Scientist: This site on General stress protein mixes acidic side chains, which are costly to strip of water, with oily ones that prefer burial. How can an antibody Fv accommodate both?

The target is MGIFDSVFGKKDKTVKEKKELPWIQLESMDQLEAIAENSKSKTQVIYKHSSTCGISRMVLNMFTEGYDTDLDIDLYFLTIQHHRDVSNAIEDKFGVRHESPQLLVLKNGEVVFHTSHGAIADTDFTQYL

The starting Fv is VH: QVQLVQSGAEVKKPGASVKVSCKAFGYTFTNHHMHWVRQAPGQGLEWVGAIRLRSGYTNYAQKFQGRVTMTRDTSISTAYMELSRLRSDDTAVYYCARGVSNKSYMGIWGQGTMVTVSS VL: DIQMTQSPSSVSASVGDRVTIACRASESYVAEVNWYQQRPGKAPQLLIYADSNLNSGVPSRFSGSGSGTDFTLTINSLQPEDFATYYCQQRFLGIYTFGGGTKLEIK

Colleague: Every structure and binding effect we discuss is computed, not measured. H: and L: mark the antibody's heavy and light chains, target residues have no prefix, and numbering runs sequentially along each chain. Each round modifies the template, the best design so far.

Scientist: Take H:R54Y/L:Y29F first. H:R54 rests against T126, and L:Y29 against F4.

Colleague: Computed binding goes down sharply, and no reliable pose emerges. The pair removes a positive charge and a hydroxyl, and this round cannot separate their effects.

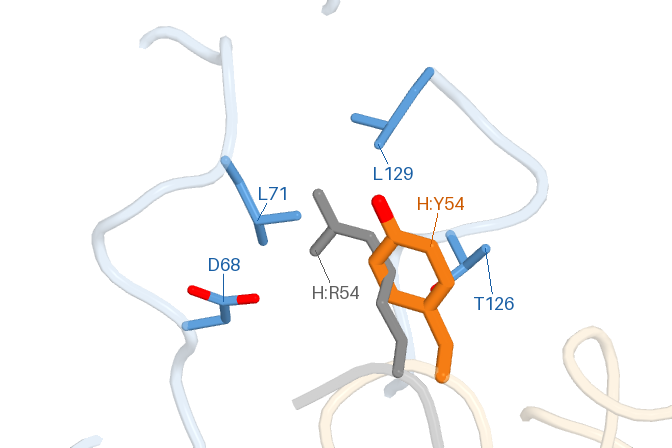
H:R54Y is shown near D68, L71, T126 and L129, with the old side chain gray, the new one orange and target residues blue. These views use one predicted model apiece and draw its polar contacts as dashes; a bond that most other predictions lack is treated as absent in the text.

Scientist: What about L:F92L/L:L93W in CDR-L3? L:F92 touches I55, while L:L93 meets F8 and G118.

Colleague: Down goes computed binding, by a wide margin, leaving the placement uncertain. Tryptophan may be too bulky, or the phenylalanine ring may be missed.

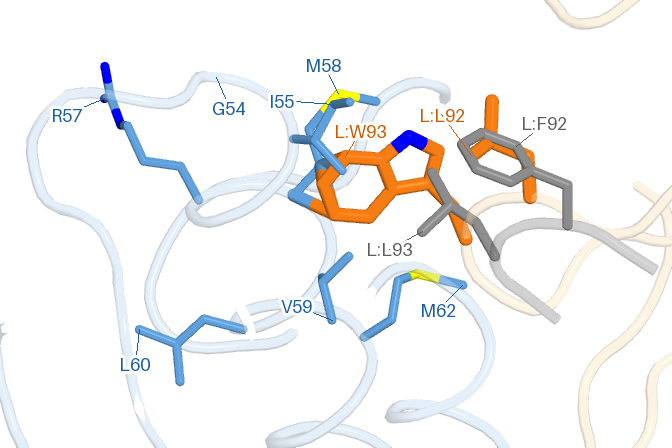
L:F92L/L:L93W appears beside I55, M58, V59 and M62.

Scientist: And H:N102R/L:L93Y? That replaces the same leucine, plus an asparagine that lies against F113 and hydrogen-bonds to the D124 backbone.

Colleague: Computed binding goes far down, with no trustworthy complex to inspect. Both replacements are larger, so crowding is plausible at either position.

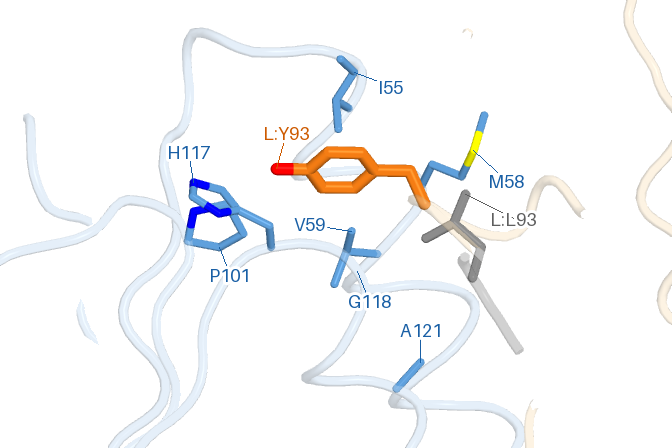
L:L93Y is drawn with I55, M58, V59 and G118.

Scientist: L:R91 presses against D122 and forms a salt bridge with it. What does L:R91Y do?

Colleague: It sends computed binding steeply down. The pose is unresolved, but a neutral tyrosine cannot replace that charge pairing, which probably explains the loss.

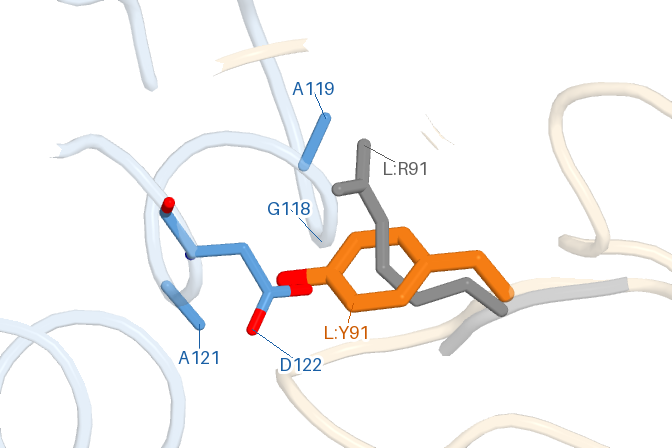
L:R91Y is laid onto the template's pose near G118, A119, A121 and D122.

Scientist: In CDR-H3, H:S101 touches D124, and its backbone hydrogen-bonds to Q127. How does H:S101P fare?

Colleague: Computed binding goes up greatly, and this becomes the template. Proline keeps the D124 contact but loses the hydrogen bond, so contacts alone don't explain the gain. Its ring restricts the backbone and may hold the loop in a shape suited to binding.

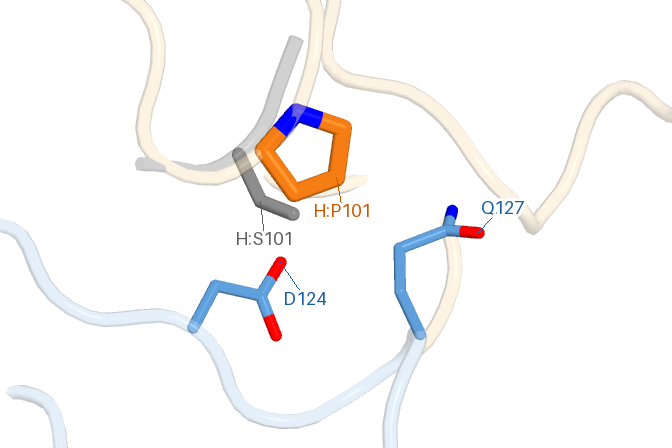
H:S101P is shown with D124 and Q127.

Scientist: H:N31, in CDR-H1, only grazes T126. What happens with H:N31L?

Colleague: Computed binding goes up, and the change is carried forward. Leucine still just brushes T126. Elsewhere, H:R54 gains a salt bridge to D68 and a hydrogen bond to T126, and L:L93 reaches F4. The benefit may therefore be indirect, through a small adjustment in how the antibody sits.

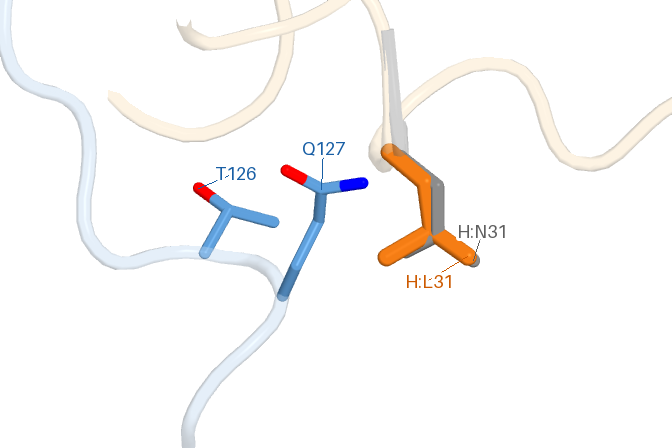
H:N31L appears near T126 and Q127.

Scientist: On this template, L:R91 still pairs with D122. What does L:R91Y give here?

Colleague: Again computed binding goes down heavily, without a dependable pose. The same result in two backgrounds strengthens the inference that D122 needs a positive partner.

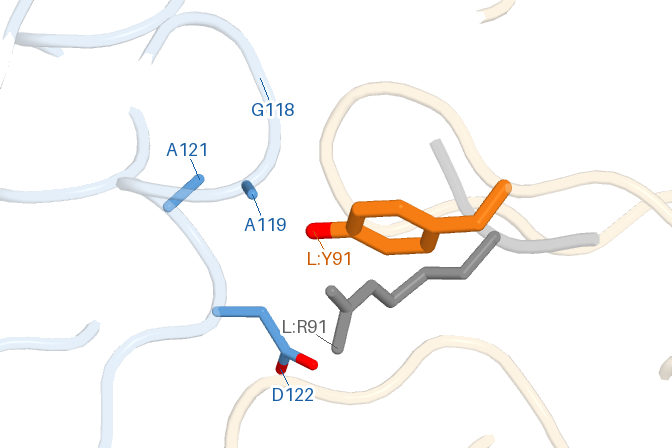
L:R91Y is drawn beside G118, A119, A121 and D122.

Scientist: Consider H:T30N/H:Y57N. The threonine skims T126, and the tyrosine lies across E65 and G66.

Colleague: Computed binding goes a long way down, and the model cannot place the antibody confidently. Losing the broad ring against the helix is a reasonable suspect, though H:T30N may contribute.

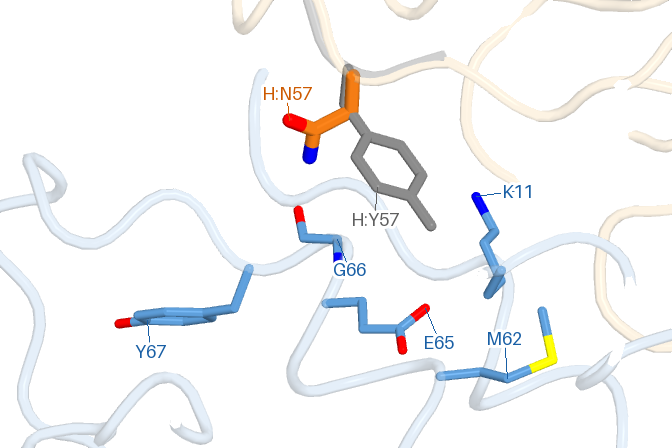
H:Y57N is overlaid on the template's pose near M62, E65, G66 and Y67.

Scientist: H:R52 hydrogen-bonds to the backbones of G66 and T123 and leans on D124. What about H:R52H?

Colleague: That drives computed binding far down, with no clear bound arrangement. Histidine is shorter and mostly neutral, so it probably cannot bridge those backbone groups as arginine does.

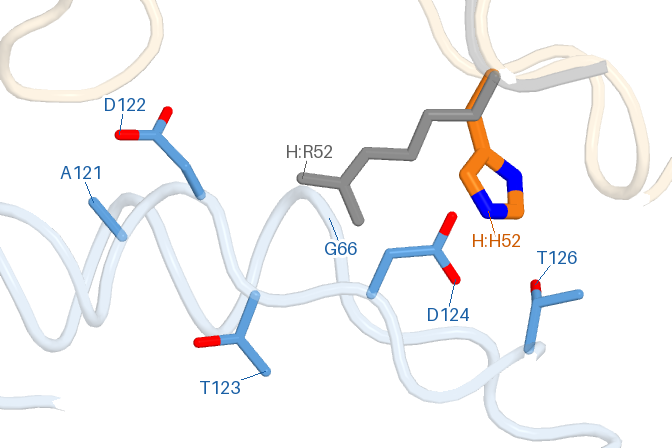
H:R52H is placed on the template's pose among G66, A121, T123 and D124.

Scientist: And H:H33Y? That histidine both touches D124 and hydrogen-bonds to it.

Colleague: Computed binding goes down sharply, and the pose is uncertain. Tyrosine can donate a hydrogen bond too, but its longer reach may not fit this spacing.

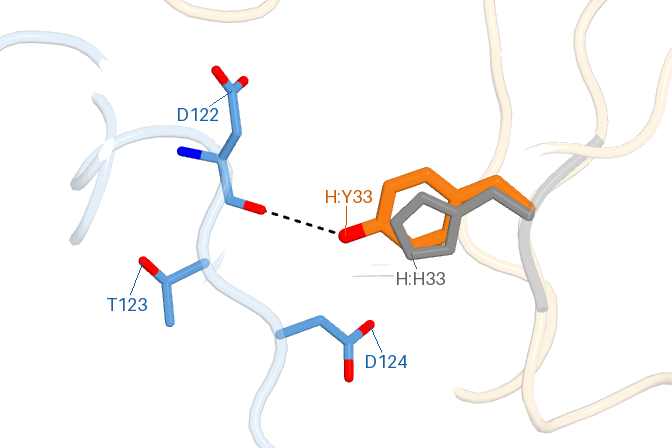
H:H33Y appears with D122, T123 and D124.

Scientist: What does L:Y29F do alone? The tyrosine now contacts F4 and I55.

Colleague: Computed binding holds about steady, so the template keeps tyrosine. Phenylalanine touches I3 instead, and L:F92 and L:L93 lose F4. The hydroxyl and those F4 contacts seem dispensable. That points toward H:R54Y as the first round's problem, although the template differs.

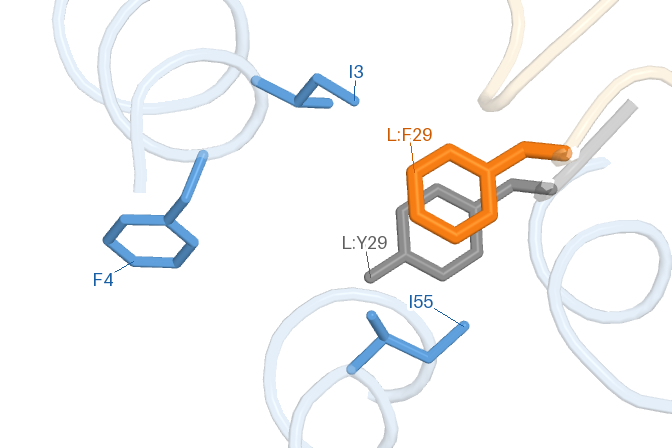
L:Y29F is shown beside I3, F4 and I55.

Scientist: L:G94 hydrogen-bonds to D122 through its backbone. What follows from L:G94D?

Colleague: Computed binding goes down substantially. The hydrogen bond survives, but the new carboxylate sits close to that of D122, so repulsion is the likely cause. H:P101 also loses a contact with Q127, and L:Y29 and L:F92 let go of F4.

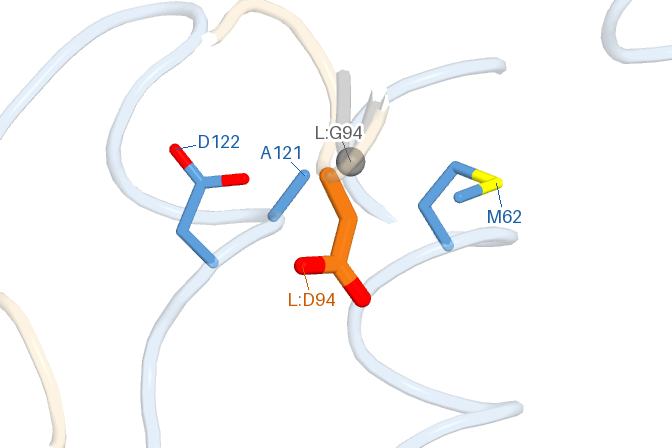
L:G94D is drawn with M62, A121 and D122.

Scientist: How about H:V100E/L:A31E? Neither original residue makes a consistent target contact.

Colleague: Computed binding goes up, and both changes enter the template. H:E100 still has no stable partner, while L:E31 lightly brushes S116, H117 and G118. L:L93 gains V59, but contacts disappear between H:Q62 and K10, H:P101 and Q127, and L:F92 and I3. These shifts don't clearly explain the gain, and neither glutamate can be credited alone.

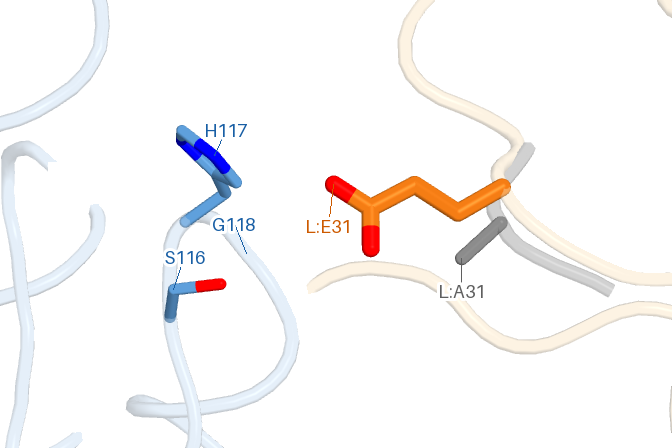
L:A31E appears near S116, H117 and G118.

Scientist: L:L93 now nestles against M58, V59 and M62, while L:F92 just grazes I55 and G118. What of L:F92Q/L:L93K?

Colleague: Computed binding goes far down, and the antibody adopts a different pose. L:Q92 finds no lasting contact, and L:K93 merely skims D70. Two polar replacements probably leave the loop poorly matched to the helix's oily face.

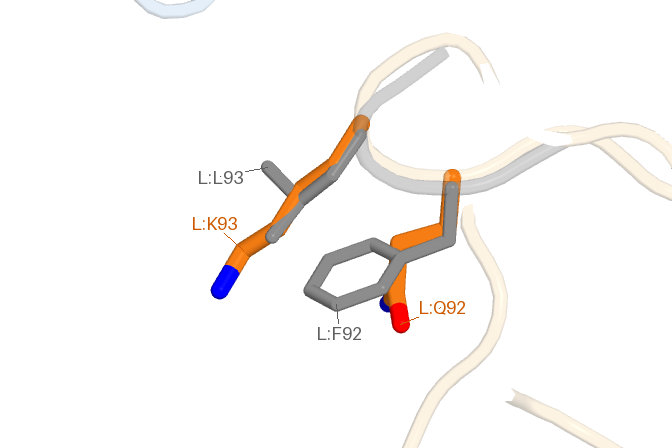
L:F92Q/L:L93K is shown with the template laid onto the new pose and no target residue close enough to draw.

Scientist: H:R54N/L:L93D replaces that leucine and the arginine bonded to D68 and T126. What is the result?

Colleague: Computed binding goes down steeply, with no convincing pose. Asparagine cannot form the salt bridge, and aspartate would put a charge against nonpolar side chains. Either could be responsible.

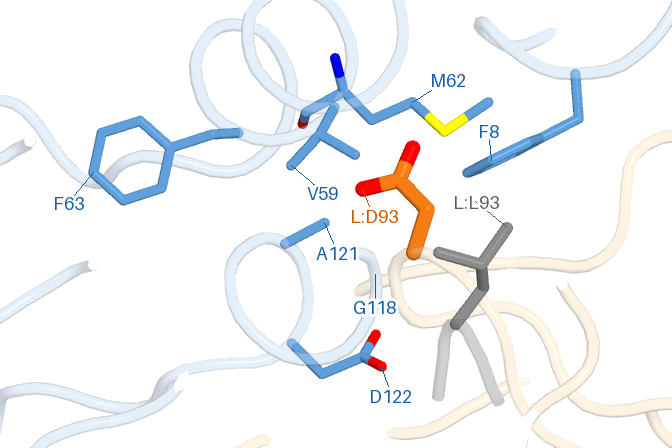
L:L93D is drawn among V59, M62, F63 and D122.

Scientist: And H:Y57P/H:N102D? H:Y57 still covers E65 and G66, and H:N102 meets F113 and the D124 backbone.

Colleague: The pair takes computed binding far down, leaving no reliable structure. Proline removes the aromatic surface and may distort the backbone. Aspartate lacks asparagine's side-chain hydrogen-bond donor and would bring negative charge near D124. Their shares are unknown.

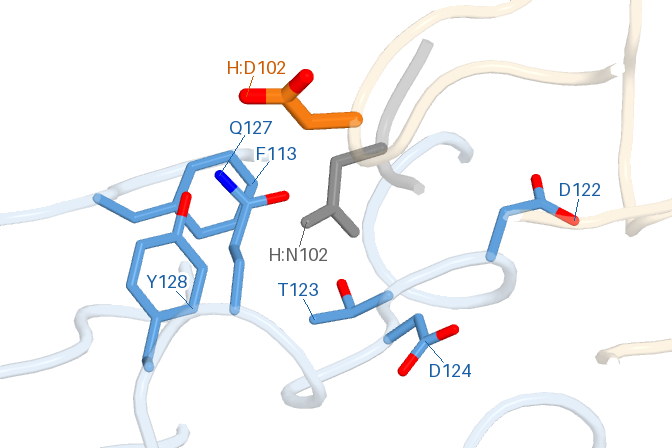
H:N102D is superimposed on the template's pose near F113, D124, Q127 and Y128.

Scientist: Which design comes out best overall?

Colleague: The one carrying H:N31L/H:V100E/H:S101P/L:A31E. Its computed binding is far above the start's, and its interface is confidently predicted.

Its sequence is VH: QVQLVQSGAEVKKPGASVKVSCKAFGYTFTLHHMHWVRQAPGQGLEWVGAIRLRSGYTNYAQKFQGRVTMTRDTSISTAYMELSRLRSDDTAVYYCARGEPNKSYMGIWGQGTMVTVSS VL: DIQMTQSPSSVSASVGDRVTIACRASESYVEEVNWYQQRPGKAPQLLIYADSNLNSGVPSRFSGSGSGTDFTLTINSLQPEDFATYYCQQRFLGIYTFGGGTKLEIK

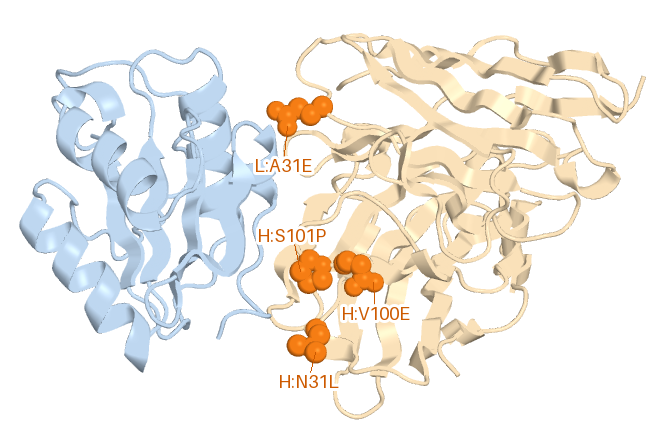
The whole final complex shows the target in pale blue, the binder in pale orange and the side chains that differ from the start as orange spheres.

Scientist: So what does this target want from a binder?

Colleague: The predictions favor positive charges and hydrogen-bond donors facing its acids and exposed backbone: L:R91 at D122, H:H33 at D124, H:R52 at G66 and T123, and probably H:R54 at D68. They also favor proline at H:101 and retaining glycine at L:94. Paired changes suggest keeping a medium-sized hydrophobe at L:93 against M58, V59 and M62, an aromatic ring at H:57, and a neutral amide at H:102.

Around the edge, leucine at H:31 and the glutamate pair improve predicted binding with little direct contact, and L:29 accepts either tyrosine or phenylalanine. The predictions argue against an acid beside D122, shortened or neutralized arginines, tyrosine at H:33 and, less certainly, bulky or charged side chains at L:93.